# Designing a nanobody against a DUF6894 family protein

The target is a DUF6894 family protein from Phyllobacteriaceae: MPRYFFHIDNGSQAPDPEGTEMSGVDEARAEAISLAGAVLRELDGAFWHQGSPWTMHVTDERNRLLFSLHFGAEVPTGEVTYRPRGGKDD

Starting nanobody, numbered sequentially along the chain: QVQLQQSGGGLVQAGGSLRLSCAASGRNFRRRSFGWFRQAPGKEREFVGGIVGSDGSTTYADSVRGRFTISRDDAKATVYLQMNSLKPEDTAVYYCATVADPRYIRSANFYVIWGQGTQVTVSS

A model of the two together, with the target as the first chain:
């Protein structure tokens, strides 16, 4: 079975040295989402203190980059009012 | 925010016992899965054992199985490592940490929140 590697980078690199055998890239995509969710949930409020965007790079056995996931937050520098689409009335 | 505060280390003679504590702050202690790692000078960090939050099951490295026991106290939000029959080769800095997904409980690179470390020294 193919082997996929889930490398995490949130300002400090945590490469995946072992990898996981999976049936193909569709399973690797699903696992990447599941693992990203688990990591973000485990970080909880500490996410705000890490200082860098959270990134996962998924590679195959030949170290080819298959896809990347990114998670970040933006805080407005000034006053910005959130306006949902479609709510225009007088 | 989740933080892990460790305590309970020290100097002990071979054959003795110590209990390490890892007190967790923050939410969701019961759901979290924890691992213990150790690092001796000049060596790579190694997995010691872990406890799964969902069912309380434990797993151990072969080098410590039968001598070390992991437990948890939900009321105190604390995980323990009971170390018995200690040997000089158990001398290391011990770390507790939380793992995002317990399927990876043996893999240090998937651990997210780490304690500060506790020195254990076993004299012969």
């Amino acid at each position: 079975m193919p082997r996929y590697f889930f490398h995490i980078d949130n300002g400090s690199q945590a490469p995946d040295p072992e990898g996981t055998e999976m049936s193909g890239v569709d399973e690797a995509r699903a696992e990447a989402i599941s693992l990203a969710g688990a990591v973000l949930r485990e970080l909880d409020g500490a996410f705000w203190h890490q200082g860098s965007p959270w990134t996962m790079h998924v590679t195959d056995e030949r170290n080819r980059l298959l896809f990347s996931l990114h998670f970040g937050a933006e805080v407005p520098t000034g006053e910005v009012t959130y306006r949902p689409r479609g709510g225009k009335d007088d | 925010q989740v933080q892990l505060q460790q305590s309970g280390g020290g100097l002990v003679q071979a054959g003795g016992s110590l209990r390490l504590s890892c007190a967790a702050s923050g939410r969701n202690f019961r759901r979290r899965s924890f691992g213990w790692f150790r690092q001796a000078p000049g060596k790579e960090r190694e997995f010691v054992g872990g406890i799964v939050g969902s069912d309380g099951s434990t797993t151990y490295a072969d080098s410590v199985r039968g001598r070390f026991t992991i437990s948890r106290d939900d009321a105190k939000a604390t995980v323990y490592l009971q170390m018995n029959s200690l040997k000089p080769e158990d001398t290391a800095v011990y770390y507790c940490a939380t793992v995002a997904d317990p399927r990876y409980i043996r893999s240090a690179n998937f651990y997210v929140i780490w304690g500060q470390g506790t020195q254990v020294t076993v004299s012969s």

All structures and binding outcomes here are computed predictions, and none has been measured.

## Arg27→Asn, Arg103→Glu, Tyr104→Lys, Ile113→Ser

Q: In the nanobody's CDR1, Arg27 pairs with target Asp44. In CDR3, Arg103 and Tyr104 bond to target Glu31, Tyr104 also rests on Leu35, and Ile113 grazes Glu42 and Ala46. Would these substitutions improve the binder?

A: Probably not; it looks far worse, with no reliable pose. Glu103 may repel the target acid that arginine attracted.

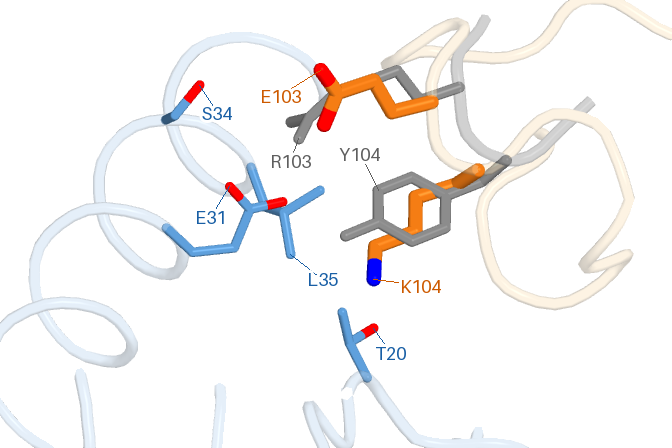
Tyr104→Lys and Arg103→Glu near target Glu31 and Leu35, with old side chains gray, new ones orange and target residues blue. Only one of the repeated predictions is pictured each time, with dashes for its possible hydrogen bonds; the text goes by what most predictions agree on, which may be fewer bonds.

## Thr98→Leu, Val99→Pro, Ile113→Pro

Q: CDR3's Thr98 hydrogen-bonds to target Glu42, which Val99 and Ile113 only brush. How does this mutant affect modelled binding?

A: Predicted binding falls sharply, and placement becomes uncertain. Leucine lacks threonine's hydroxyl, and prolines may distort the loop.

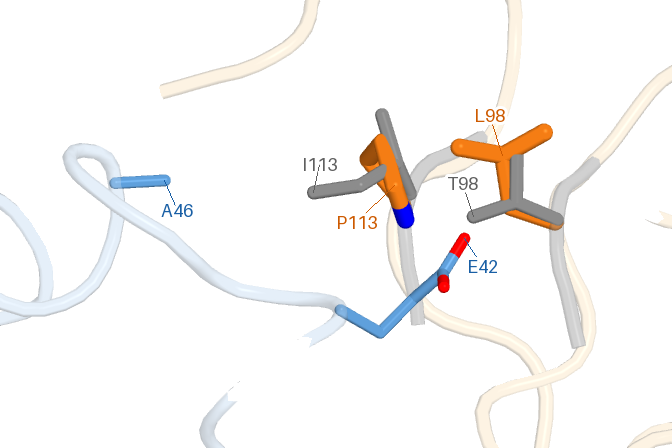
Thr98→Leu and Ile113→Pro, laid onto the earlier pose, near target Glu42 and Ala46.

## Arg31→Pro, Val99→Ile, Phe110→Tyr

Q: Binder Arg31 lies against the target's like-charged Arg41, Val99 skims Glu42, and Phe110 packs against Phe6, Ile8, Asp16 and Leu35. Are these substitutions expected to cost any binding?

A: Yes, a great deal in the prediction, and no convincing complex emerges. Tyrosine's hydroxyl may suit that largely oily patch poorly, or proline may bend CDR1.

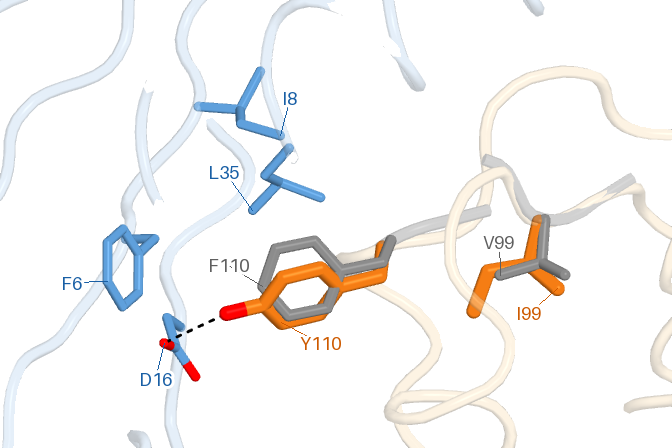
Phe110→Tyr and Val99→Ile with target Phe6, Ile8, Asp16 and Leu35.

## Arg31→Lys, Arg32→Met, Phe110→Leu

Q: Binder Arg31 touches target Arg41, Arg32 forms salt bridges with Glu42 and Asp44, and Phe110 covers the oily patch. Would this mutant improve predicted binding?

A: Probably not; it looks much worse and has no dependable pose. Neutral methionine cannot form salt bridges, a plausible cause.

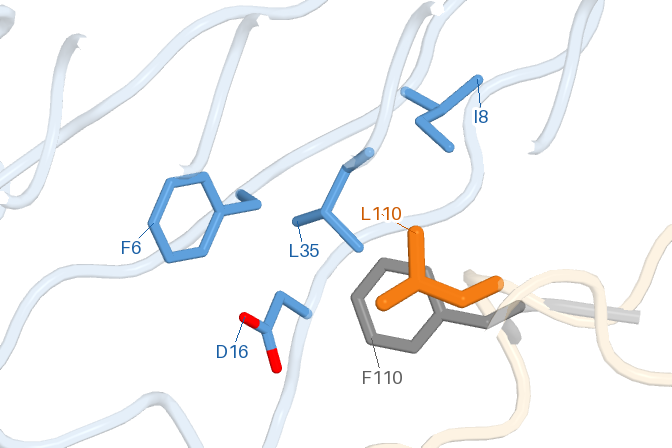
Phe110→Leu with target Phe6, Ile8, Asp16 and Leu35.

## Arg32→Phe, Asp101→Asn, Val112→Ala

Q: Besides Arg32, this changes Asp101, which grazes target Leu35 and Ala38, and Val112, which rests on Glu42 and Leu43. What follows for computed binding?

A: Predicted binding is greatly reduced, with the pose unresolved. Losing both charge and packing around target Glu42 may be responsible.

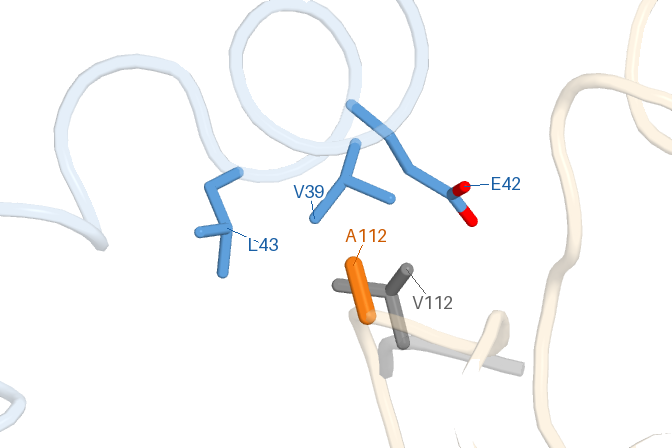
Val112→Ala beside target Val39, Glu42 and Leu43.

## Asp101→Ser, Tyr104→Phe, Ser107→Gly

Q: Binder Asp101 makes only glancing contact, while Tyr104 and Ser107 hydrogen-bond to target Glu31 and Glu18, respectively. Is there a cost?

A: Yes, predicted binding weakens, and the pose is uncertain. The missing hydroxyls at 104 and 107 probably leave those acids without their hydrogen bonds.

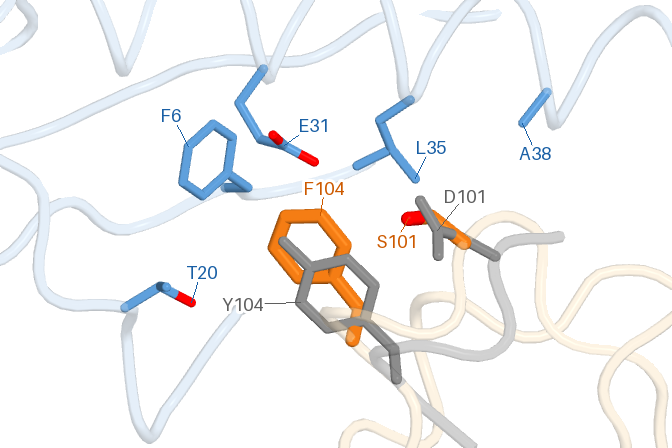
Tyr104→Phe and Asp101→Ser near target Glu31, Leu35 and Ala38.

## Arg32→Ala, Val99→Lys, Asn109→Trp

Q: Binder Arg32 and Val99 face target Glu42, and Asn109 sits against Asp16. Would these substitutions help?

A: Probably not; the mutant looks far worse and cannot be placed reliably. Position 32 again loses its charge, and tryptophan may crowd the target's loop.

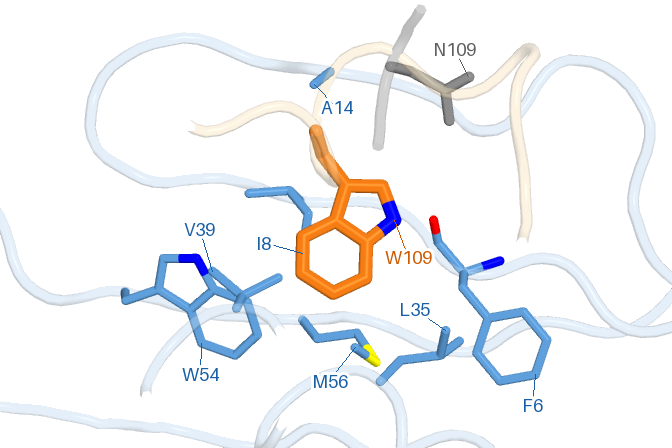
Asn109→Trp with target Phe6, Ile8, Ala14 and Leu35.

## Gly56→Asp, Asn109→Leu, Phe110→Leu

Q: CDR2's Gly56 has no lasting target contact, Asn109 touches target Asp16, and Phe110 fills the neighbouring patch. What is the expected consequence for binding?

A: Predicted binding is about unaltered, so the start remains the running best. Leu110 only brushes the patch, but Leu109 reaches target Ile8 and binder Ala100 gains contact with Glu42, perhaps compensating. Asp56 stays clear.

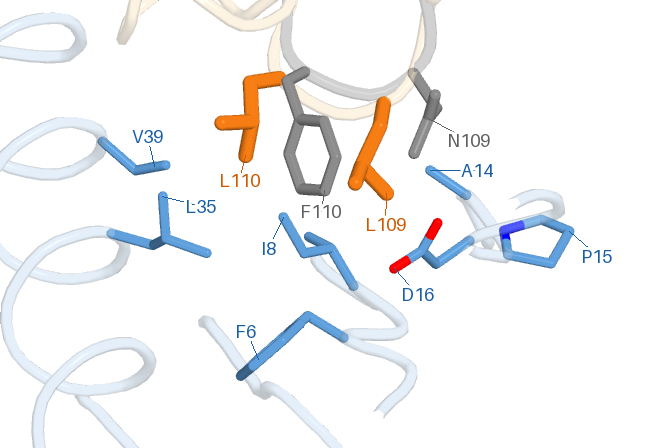
Asn109→Leu and Phe110→Leu near target Ile8, Asp16, Leu35 and Val39.

## Ser107→Arg, Ala108→Glu, Phe110→Leu

Q: Binder Ser107 hydrogen-bonds to target Glu18, Ala108 makes no steady contact, and Phe110 occupies the oily patch. Is this mutant expected to sacrifice binding?

A: No, predicted binding gains greatly, and all three substitutions enter the running best. Arg107 forms salt bridges with target Asp16 and Glu18 and hydrogen-bonds to Thr20 and the Gly19 backbone. Binder Asn109 now bonds to the backbone of target Phe6 and Ala14. Since Glu108 stays clear and Leu110 touches only lightly, arginine's fit to the acidic loop is the likeliest explanation.

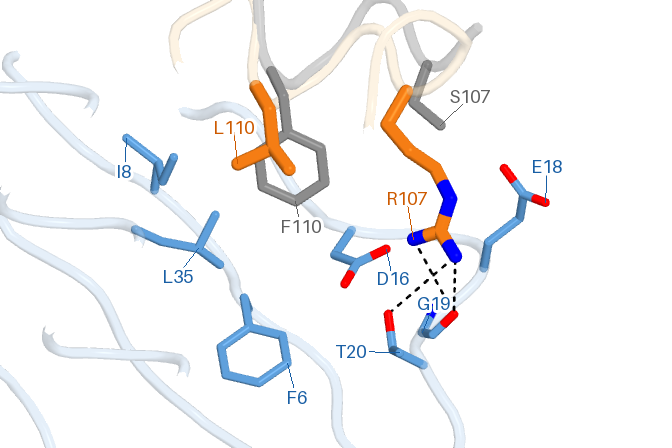
Ser107→Arg and Phe110→Leu with target Asp16, Glu18, Gly19, Thr20 and Leu35.

## Ala100→Ile, Arg103→Gly, Arg107→Trp, Asn109→Ser

Q: Binder Ala100 nestles against target Ala38 and Val39, Arg103 pairs with Glu31, and Arg107 and Asn109 hold the acidic loop. Would this mutant be better?

A: Probably not; it looks far worse, without a trustworthy pose. Both arginines' salt bridges become impossible, and isoleucine may crowd the target helix.

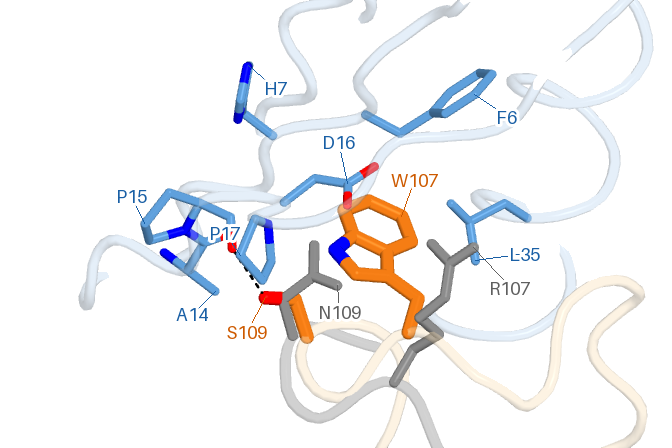
Arg107→Trp and Asn109→Ser near target Phe6, Ala14, Pro15 and Asp16.

## Tyr104→Leu, Arg107→Ser, Asn109→Trp

Q: Binder Tyr104 bonds to target Glu31, Arg107 to the acidic loop, and Asn109 to nearby backbone. How does modelled binding respond?

A: It drops steeply in the prediction. Leu104 loses contact, Ser107 merely grazes target Pro17, and packing by binder Arg32 and Val112 loosens. Trp109 keeps the Phe6 bond and packs broadly, apparently too little to replace the lost polar contacts.

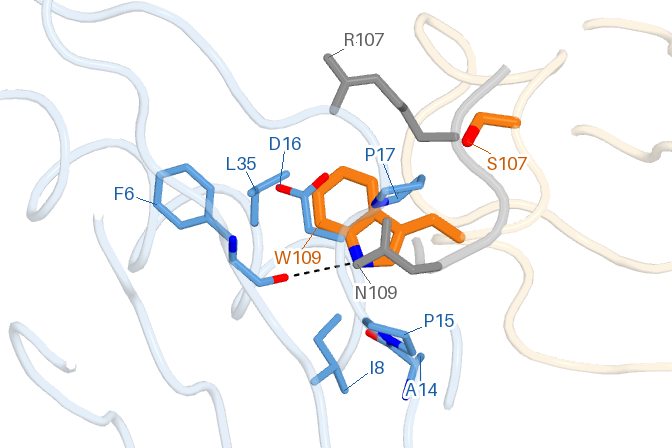
Asn109→Trp and Arg107→Ser near target Phe6, Asp16, Pro17 and Leu35.

## Arg32→Leu, Thr98→Ile, Asp101→Thr, Leu110→Pro

Q: Binder Arg32 and Thr98 bond to target Glu42, Asp101 sits near like-charged Glu31, and Leu110 brushes Ile8 and Leu35. Do these substitutions cost anything?

A: Yes, predicted binding suffers heavily, and no clear pose remains. Offering Glu42 hydrocarbon in place of polar partners may outweigh any relief of repulsion at 101.

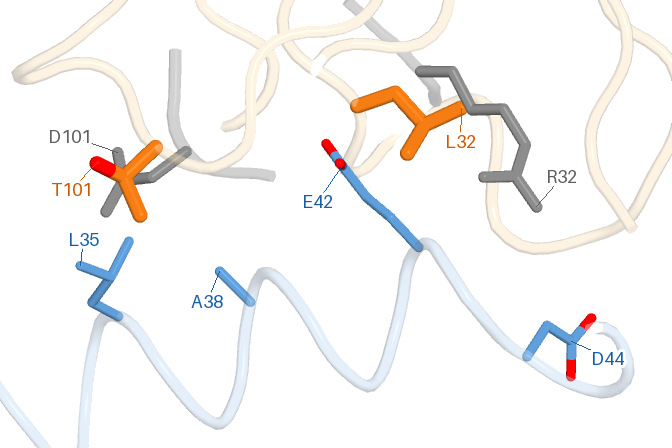
Asp101→Thr and Arg32→Leu near target Leu35, Ala38, Glu42 and Asp44.

## Val99→Arg, Arg107→Asn, Asn109→Leu, Val112→His

Q: Binder Val99 skims target Glu42, Arg107 and Asn109 grip the acidic loop, and Val112 packs against Val39, Glu42 and Leu43. Would this be an improvement?

A: Probably not; it looks much worse, and its placement is doubtful. Asn107 lacks arginine's charge and reach, and histidine may fit valine's site badly.

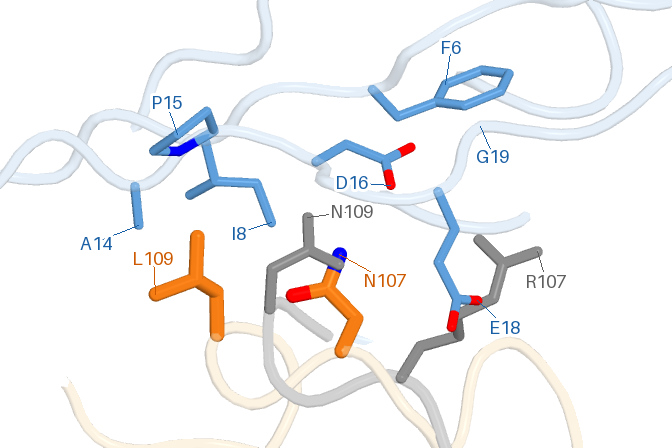
Asn109→Leu and Arg107→Asn near target Phe6, Ala14, Asp16 and Glu18.

## Arg32→Lys, Val52→Ile, Arg107→His

Q: Binder Arg32 pairs with target Glu42 and Asp44, Arg107 pairs with Asp16 and Glu18, and CDR2's Val52 has no steady contact. What happens to computed binding?

A: Predicted binding is strongly reduced. Lys32 keeps only the Glu42 salt bridge, Ile52 stays clear, and His107 simply rests on Glu18. Binder Gln1 and Thr98 also lose packing. Histidine, shorter and mostly neutral, probably cannot hold the loop.

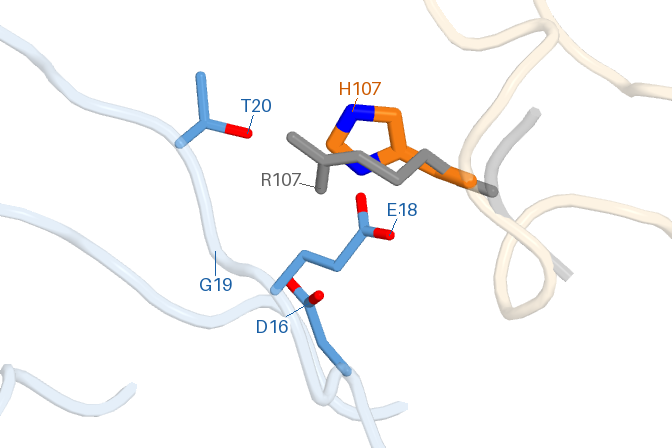
Arg107→His with target Asp16, Glu18, Gly19 and Thr20.

## Asn28→Asp, Arg32→Lys, Gly53→Ser, Ile113→Met

Q: Binder Asn28 grazes target Asp44, Arg32 pairs with Glu42 and Asp44, Gly53 stands clear, and Ile113 now rests on Leu43. Is any loss of binding expected?

A: No, predicted binding improves, and all four substitutions join the running best. Lys32 retains the Glu42 salt bridge and Met113 packs on target Ala46. Asp28 and Ser53 have no lasting contact, and binder Gln1 loses packing on His49. The gain has no clear source, but lysine's tolerance here points to His107 as the previous mutant's problem.

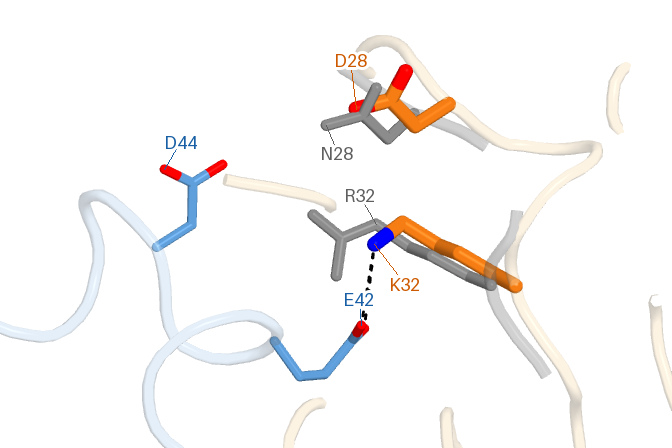
Arg32→Lys and Asn28→Asp near target Glu42 and Asp44.

## Val99→Leu, Arg107→His, Leu110→Phe

Q: Binder Val99 now lacks steady contact, Arg107 anchors the acidic loop, and Leu110 brushes target Ile8, Leu35 and Val39. Would this mutant do better?

A: Probably not; it looks far worse. Leu99 stays clear, Phe110 packs more fully, and His107 hydrogen-bonds to target Glu18. However, the loop's salt bridges and binder Asn109's backbone bonds vanish, which likely outweighs the extra packing.

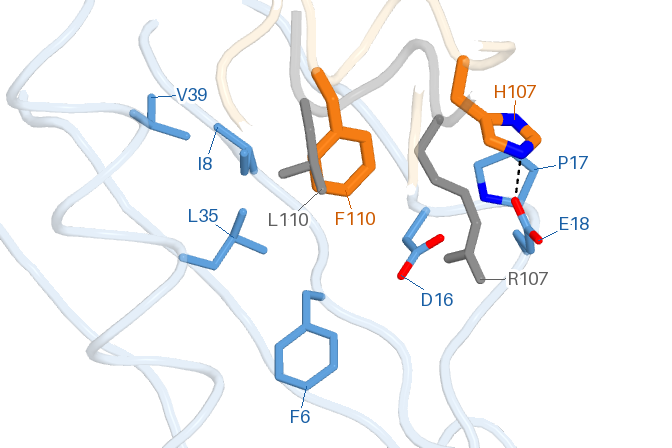
Arg107→His and Leu110→Phe near target Ile8, Asp16, Glu18 and Leu35.

## Arg27→Lys, Ser33→Asp, Val99→Leu

Q: In the running best, none of Arg27, Ser33 and Val99 touches the target steadily. What do these substitutions mean for modelled binding?

A: Predicted binding is enhanced, and all three are kept. The new residues also stay clear, while binder Leu110 settles onto target Leu35. A shift in loop shape is possible, but direct contacts do not explain the gain.

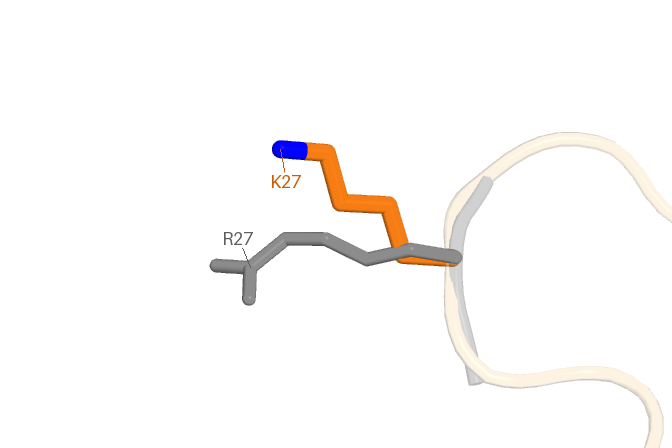
Arg27→Lys, with no target residue close enough to draw.

## What this target wants from a binder

That last mutant is the overall best, with a confidently modelled interface and far better predicted binding than the start: QVQLQQSGGGLVQAGGSLRLSCAASGKDFRRKDFGWFRQAPGKEREFVGGIVSSDGSTTYADSVRGRFTISRDDAKATVYLQMNSLKPEDTAVYYCATLADPRYIRRENLYVMWGQGTQVTVSS

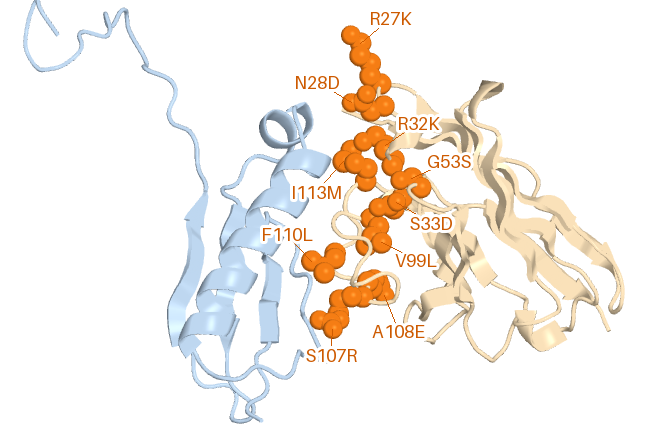
The final complex, with the target pale blue, the binder pale orange and side chains that differ from the start as orange spheres.

The predictions favor positive and hydrogen-bonding side chains facing the target's acids. The strongest case is binder Arg107 against target Asp16 and Glu18, since every mutant replacing it fares far worse. Beside it, Asn109 bonds to target backbone. Binder Arg103 and Tyr104 serve target Glu31, while Thr98 and a positive residue at 32, lysine or arginine, serve Glu42.

They also favor modest nonpolar side chains along the target's helical surface: binder Ala100 on Ala38 and Val39, Leu110 on Leu35, Val112 on Val39 and Leu43, and Met113 on Leu43 and Ala46. An aromatic ring at 110 appears unnecessary.

The predictions argue against removing charge at 32, 103 or 107, dropping the hydroxyls at 98 or 104, putting tryptophan at 109, or adding prolines to the binding loops. Because every mutant combines substitutions, these preferences remain inferences about the individual positions.